# Fitting a minibinder to a bacterial N-acetyltransferase domain

A stretch of β-strand presents a binder with a mixed chemical problem. Its backbone is polar, and hydrogen bonds to it need precise geometry, while its side chains can switch from greasy to charged within a few residues. Whatever covers such a surface has to compensate for the water it displaces. Here the surface belongs to a bacterial N-acetyltransferase domain-containing protein, and its partner is a 78-residue minibinder.

Target sequence: MGENNVTQVWSDVIEPLNWDELSALYREAPLGDKKPADLKTVFTNSRFRCFVYENGRLIGVGRALSDGMDCSYICDVAILPSHQNQGLGQAIVAKLVALSVGHKKIILYAVPGKEGFYKKLGFKSMTTAMAIFSNEQGALDGGYVKEN

Starting binder: MKMYRLKIDYDEEKDGYDVRVIEEYEYDDDTNIVIVSENDGYILIDATLEQLDLLKDKVSEEVIDAAAEALKEYLESR

Predicted complex (target, then binder):
Amino acid sequence: MGENNVTQVWSDVIEPLNWDELSALYREAPLGDKKPADLKTVFTNSRFRCFVYENGRLIGVGRALSDGMDCSYICDVAILPSHQNQGLGQAIVAKLVALSVGHKKIILYAVPGKEGFYKKLGFKSMTTAMAIFSNEQGALDGGYVKEN
Amino acid sequence: MKMYRLKIDYDEEKDGYDVRVIEEYEYDDDTNIVIVSENDGYILIDATLEQLDLLKDKVSEEVIDAAAEALKEYLESR
Repeated sequence: MGENNVTQVWSDVIEPLNWDELSALYREAPLGDKKPADLKTVFTNSRFRCFVYENGRLIGVGRALSDGMDCSYICDVAILPSHQNQGLGQAIVAKLVALSVGHKKIILYAVPGKEGFYKKLGFKSMTTAMAIFSNEQGALDGGYVKEN
Repeated sequence: MKMYRLKIDYDEEKDGYDVRVIEEYEYDDDTNIVIVSENDGYILIDATLEQLDLLKDKVSEEVIDAAAEALKEYLESR
């Protein structure tokens, strides 16, 4: 077996984060083109953050918007392709859920077809979720919302 | 492996850091994991003594040096 004793560093510290590397990770995952400045804004405003490094390279991320008490909204979980399908995404979501313990609600919306992943982590399907997407047609085409 | 949770507080009177080992636990994963958490007014680090060097580009070297000193003292005092 591997003699490779690779250590993962799990961090929520923003200051040393390379925003260009994070932008590239989202592009490569893929989870869209996200500008470095926009990423700085959304991560700075997220109470819970998760950065996973291996050999100094950022390999996984996630965040949660939280008011510190009532609602925690988990989003933007992404894994570098070379590390996908190895349980890291599940571990990041589980970490964000653990950080959110004590909130009255911990919510997210899943990529259509990926709901089973979250059910294994204890999530129930919401029956009354409503959303306005800035790209409404894209959300309809992608199966995130339906016509009324 | 045995991991140590270090709580690091900035002490304004000393212009330096107070570090305490607040927990130790077994971590039984094949993957070695080091954890850094920034909290309101303090930092938590979960690591072995050997792993602290991995954090020098994630937190200041001053913090890591203080953490290493405190952990060495803790291990020697047991």

The site comprises the target's strand from V6 to S11, strand residues R49 and Y53, and loop residues N5, D12, V13, I14 and P16. All structures and binding changes here are computed, with none measured in the lab.

Each step makes one or more replacements in the template, meaning the best design so far. The first template is the starting binder, which has no reliable modelled position on the target.

## D29->S and D30->K

Do the binder loop replacements D29->S and D30->K favour or disfavour binding? They strongly favour predicted binding, and this variant becomes the template.

The binder now takes up a well-defined position, although S29 makes no lasting contact and K30 only grazes the target's V6. Removing two negative charges and adding a positive one may improve the electrostatics or the loop's shape. Neither replacement can be credited alone.

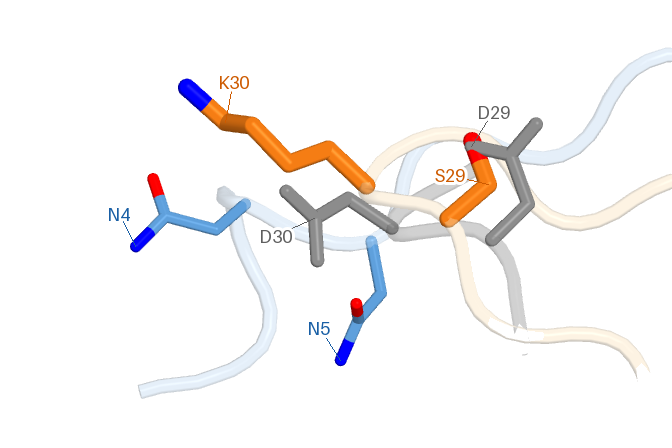
D29->S and D30->K near the target's N4 and N5, with old side chains in gray, new ones in orange and target residues in blue. Throughout, dashed lines are the polar contacts of just the one model drawn; the text goes by what most predictions agree on, which may be fewer bonds.

## T31->L and D57->W

Is the interaction likely to be reinforced by T31->L and D57->W? No, it is predicted to be badly undermined, so the template stays.

T31, in the binder's third strand, rests against the target's Q8, while loop residue D57 brushes the target's P16. With both made larger and more hydrophobic, the binder cannot be placed reliably. Either replacement could be responsible.

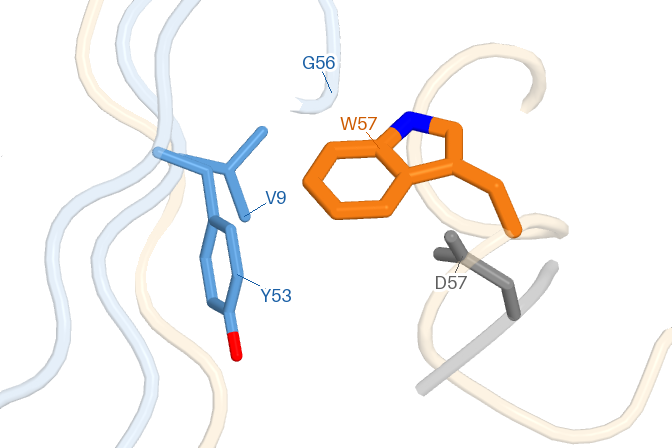
D57->W with the target's V9, Y53 and G56.

## L54->D

If you try L54->D in the binder's first helix, what should you anticipate? A steep decline in predicted binding.

L54 lies against the target's T7, and the aspartate variant has no dependable binding arrangement. A plausible cause is the cost of drawing a charged group out of water into a spot that suits leucine.

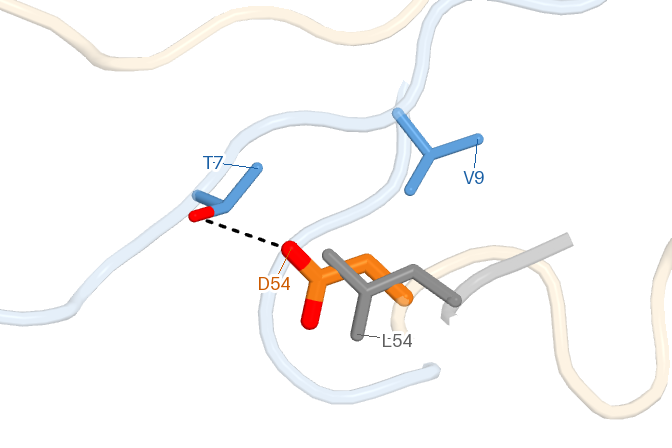
L54->D beside the target's T7 and V9.

## E38->L

Does the E38->L variant gain or lose affinity compared with the template? It loses a great deal of predicted affinity.

E38, in the binder's third strand, has a backbone hydrogen bond to the target's D12 and leans on V13. With leucine, the binder's placement becomes uncertain. Leucine might seem a natural partner for valine, but this position may need glutamate's polarity or shape.

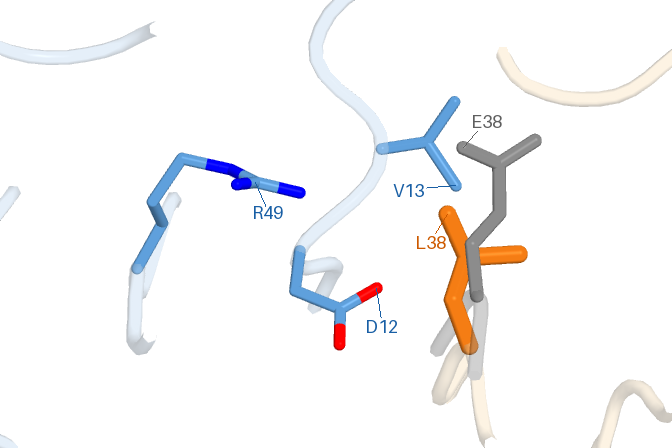
E38->L with the target's D12, V13 and R49.

## N32->H and I33->E

How should a variant with N32->H and I33->E rank against the template? Far below it in predicted binding.

In the template's third strand, N32 pairs its backbone with those of the target's V6 and Q8 and touches T7, while I33 sits against the target's W10. The variant finds no convincing position. Placing a charge against tryptophan may be costly, though the histidine could also disturb the pairing.

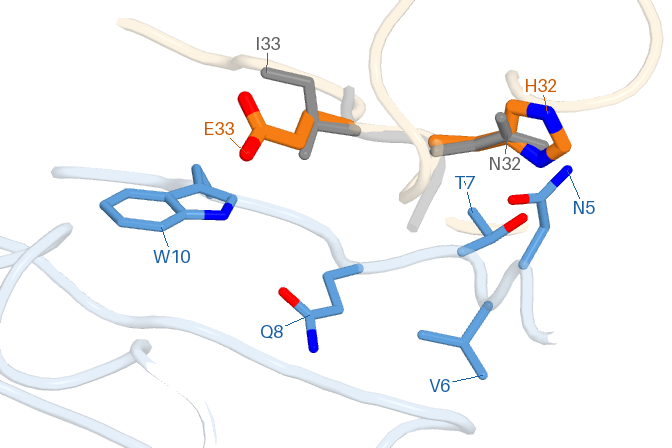
N32->H and I33->E alongside the target's V6, T7, Q8 and W10.

## V36->K

Does V36->K favour or disfavour binding? It heavily disfavours binding in the prediction.

The binder's V36 forms backbone hydrogen bonds with the target's W10 and D12 and nestles against S11 and V13. Lysine leaves the complex poorly defined. Valine's compact, branched side chain favours strand geometry, and a long charged one probably suits neither the strand nor its surroundings.

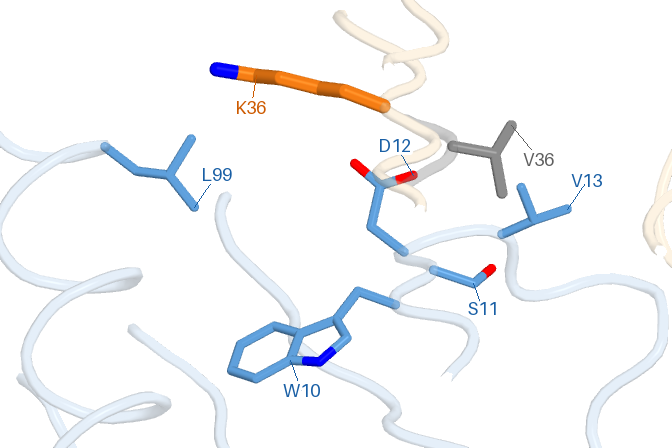
V36->K, overlaid on the earlier design's pose, with the target's W10, S11, D12, V13 and L99.

## K58->L

Is K58->L, in a binder loop, likely to reinforce the interaction? Yes, predicted binding improves, and L58 joins S29 and K30 in the template.

Both lysine and leucine lie against the target's Y53, but leucine presumably suits the aromatic ring better by offering a hydrophobic surface without a charge. Packing also shifts elsewhere: the binder's V34 now meets the target's V9, while its I35 and L54 ease away from the target's W10 and T7, respectively.

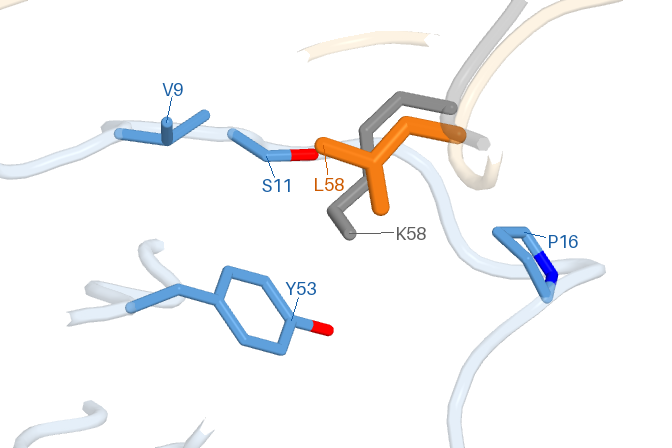
K58->L among the target's V9, S11, P16 and Y53.

## D57->L

What would you anticipate from D57->L, one position along the same loop? A large decline in computed binding.

Like the aspartate, the leucine only skims the target's P16, and the binder's L58 gains contact with that proline. These contacts do not explain the loss. Aspartate may help shape the loop or keep it favourably exposed to water.

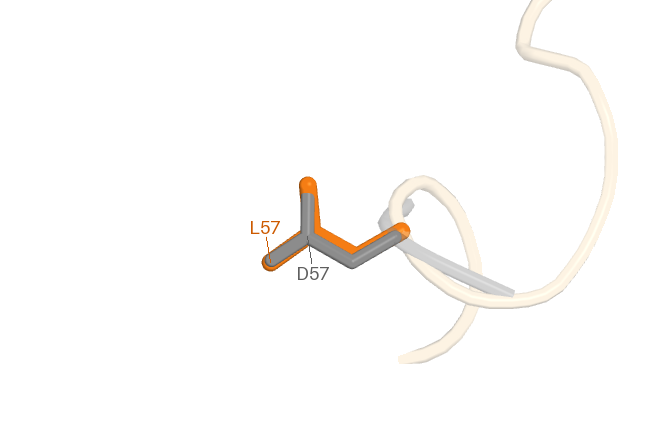
D57->L, with no target residue near enough to be drawn.

## K30->V and L58->N

Is affinity gained or lost with K30->V and L58->N? The variant loses predicted affinity.

In the current template, K30 shares a backbone hydrogen bond with the target's V6, whereas valine only brushes N5 and V6. Binder position 58 trades packing against the target's Y53 for a hydrogen bond to S11, and the binder's V34 slips off the target's V9. The new bond apparently cannot cover the combined losses.

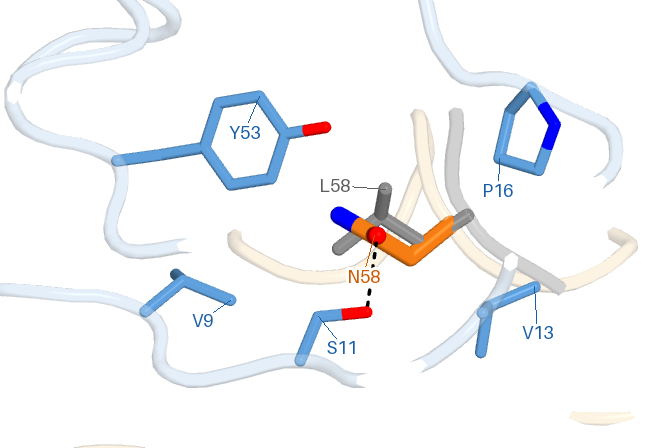
L58->N with the target's V9, S11, V13, P16 and Y53.

## E38->R

Where does the E38->R variant rank against the template? Far below it in modelled binding.

The binder's E38 carries its negative charge close to the target's D12, so a positive residue looks attractive on paper. Yet arginine leaves no trustworthy pose in which to find the old contacts with D12 and V13. Since leucine also does poorly, glutamate's fit seems to outweigh any repulsion.

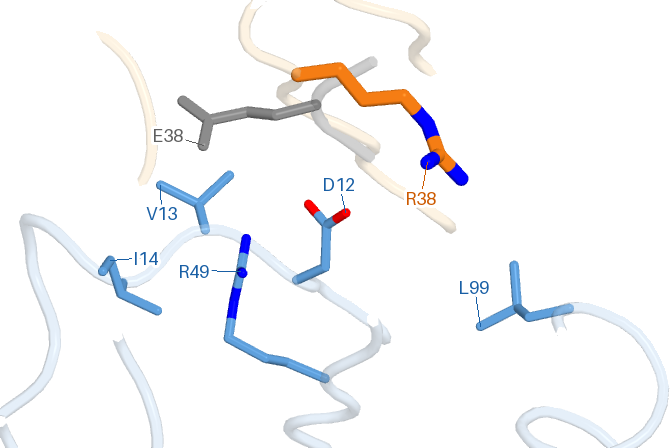
E38->R with the target's D12, V13, I14, R49 and L99.

## S37->N and L58->Y

Do S37->N and L58->Y together favour or disfavour binding? They are predicted to disfavour it.

The binder's S37 scarcely reaches the target's D12, while asparagine presses against it and hydrogen-bonds to both D12 and K95. Tyrosine keeps leucine's contact with the target's Y53 and adds V9, S11 and P16, and the binder's I35 returns to the target's W10. The richer contacts do not account for the decline, though crowding or burial of polar groups might.

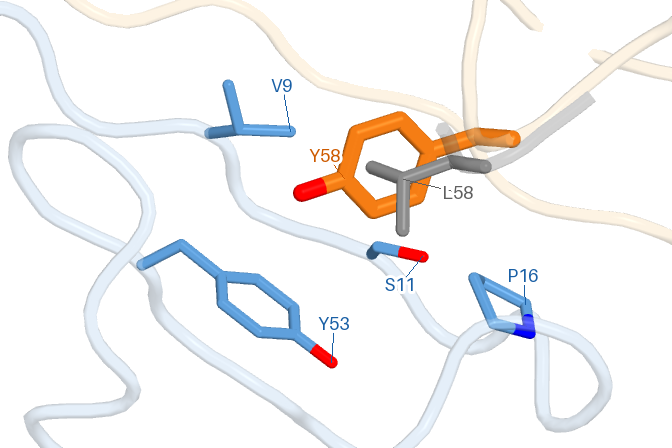
L58->Y among the target's V9, S11, P16 and Y53.

## I33->H

Is the interaction likely to be reinforced by I33->H? No, the prediction has it severely weakened.

Histidine still lies against the target's W10, and the binder's I35, L54 and L58 gain packing with the target's W10, T7 and P16, respectively. However, the binder's N32 loses its backbone hydrogen bond with the target's V6. Isoleucine may hold the strand in line, and cover tryptophan, better than a polar residue can.

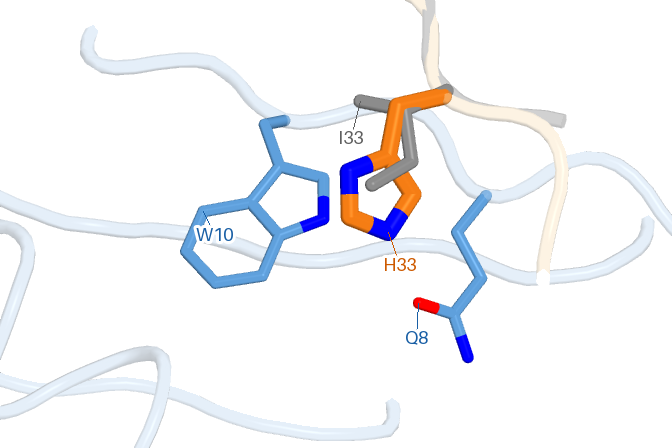
I33->H beside the target's Q8 and W10.

## I35->L and L54->V

If you try I35->L with L54->V, what outcome should you expect? A sharp drop in predicted binding.

Binder position 35 goes from grazing the target's W10 to resting on it, and position 54 stays in marginal contact with the target's T7 and V9. The binder's L58 picks up the target's P16, but its V36 and E38 both lose the target's V13. Even these conservative replacements may shift the strand enough to loosen one end.

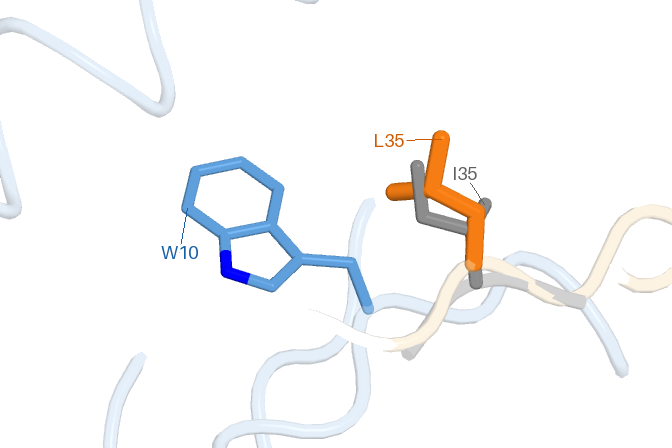
I35->L next to the target's W10.

## E38->N and D57->F

Does a variant carrying E38->N and D57->F gain or lose affinity? Its computed affinity falls a long way.

The template's E38 engages the target's D12 and V13, and its D57 lightly touches the target's P16, but the variant has no clear docking position. The effects cannot be separated here, although both positions are sensitive when changed alone.

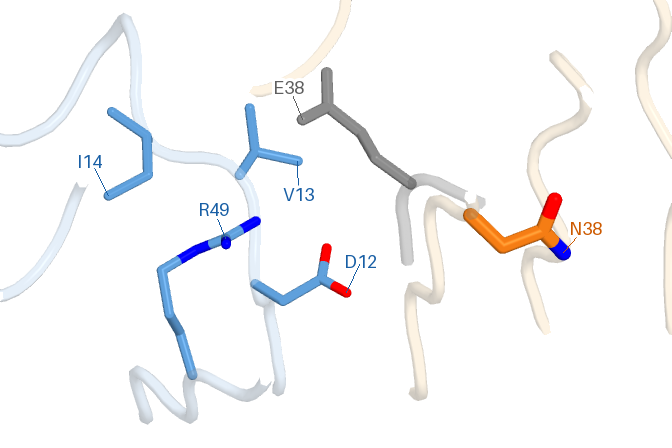
E38->N, overlaid on the earlier design's pose, with the target's D12, V13, I14 and R49.

## S37->T

How should S37->T be ranked against the template? Below it in predicted binding.

Threonine adds a methyl group, and a glancing contact with the target's D12 becomes closer packing. The binder's I35 and L54 also regain the target's W10 and T7. These gains leave the decline unexplained, though this strand position may simply prefer a small residue.

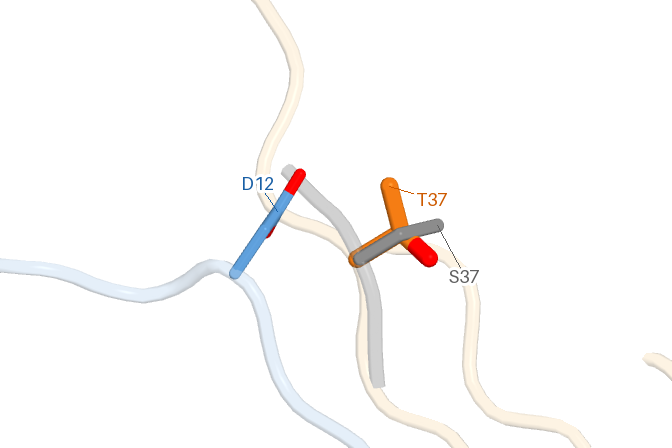
S37->T beside the target's D12.

## K30->I and D57->L

Is binding favoured or disfavoured by K30->I with D57->L? It is predicted to be strongly disfavoured.

In the template, K30 bonds to the backbone of the target's V6, and D57 just reaches the target's P16. The variant cannot be positioned with confidence. D57->L is very costly alone, so this step says little about isoleucine at position 30.

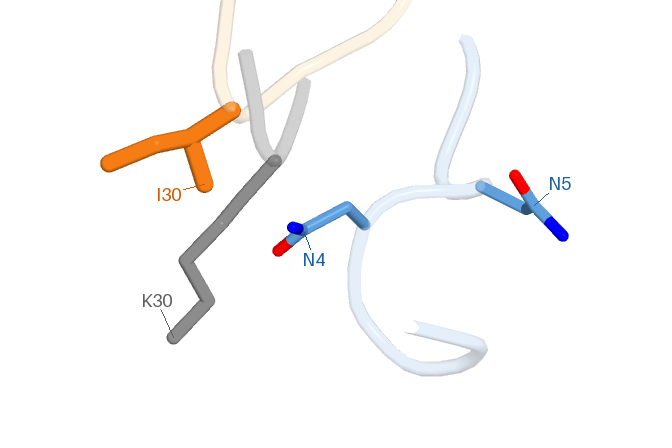
K30->I near the target's N4 and N5.

## N39->D

Is N39->D, in the binder's third strand, likely to reinforce the interaction? No, it is expected to undermine it, and the template is kept.

Neither residue holds a consistent contact with the target, so direct contacts offer no explanation. An extra negative charge beside the binder's E38, which is already near the target's D12, may be unfavourable.

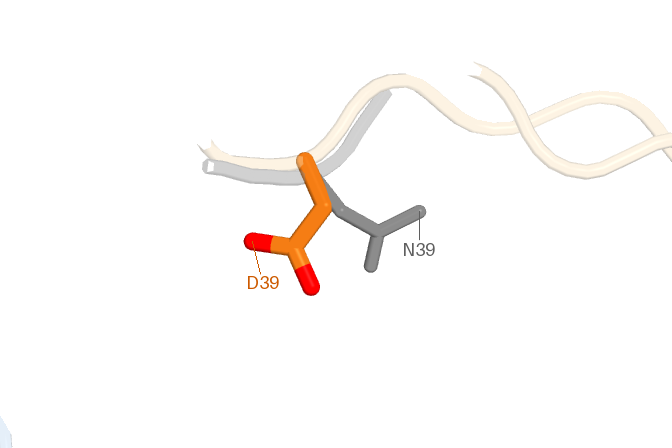
N39->D, with no target residue close enough to show.

## What this target wants from a binder

The best design overall carries D29->S, D30->K and K58->L. Its predicted binding is far better than the starting binder's, and its interface is modelled with confidence.

Final binder: MKMYRLKIDYDEEKDGYDVRVIEEYEYDSKTNIVIVSENDGYILIDATLEQLDLLKDLVSEEVIDAAAEALKEYLESR

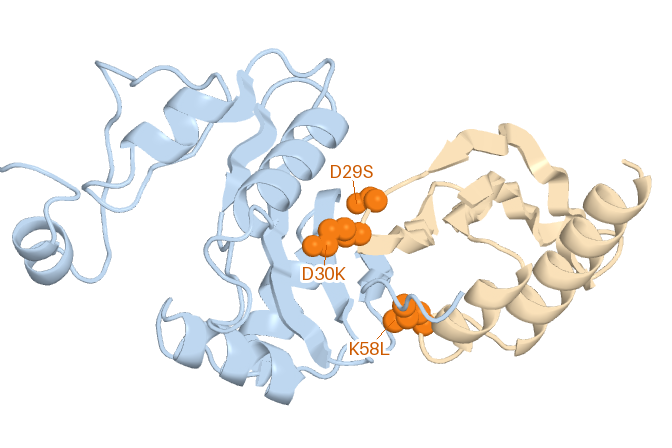
The final complex, with the target in pale blue, the binder in pale orange and side chains that differ from the start as orange spheres.

The predictions favour a binder that lays a strand alongside the target's own. Binder residues K30, N32, V34 and V36 form a ladder of backbone hydrogen bonds with the target's V6, Q8, W10 and D12, and E38 extends it at D12. Branched side chains line this pairing: the binder's T31 meets the target's Q8, I33 meets W10, V34 meets V9, and V36 meets S11 and V13.

Around that core, the favoured binder has a small serine at 37, glutamate at 38, leucine at 54, and leucine at 58 against the target's Y53. It keeps aspartate at 57 and asparagine at 39, and has serine and lysine in place of the aspartate pair at 29 and 30.

The predictions argue against polar or charged replacements at binder positions 33, 36 and 54, hydrophobic ones at 57, and reversing the charge at 38. They also caution against adding contacts for their own sake, since several variants touch more of the target and still have weaker predicted binding.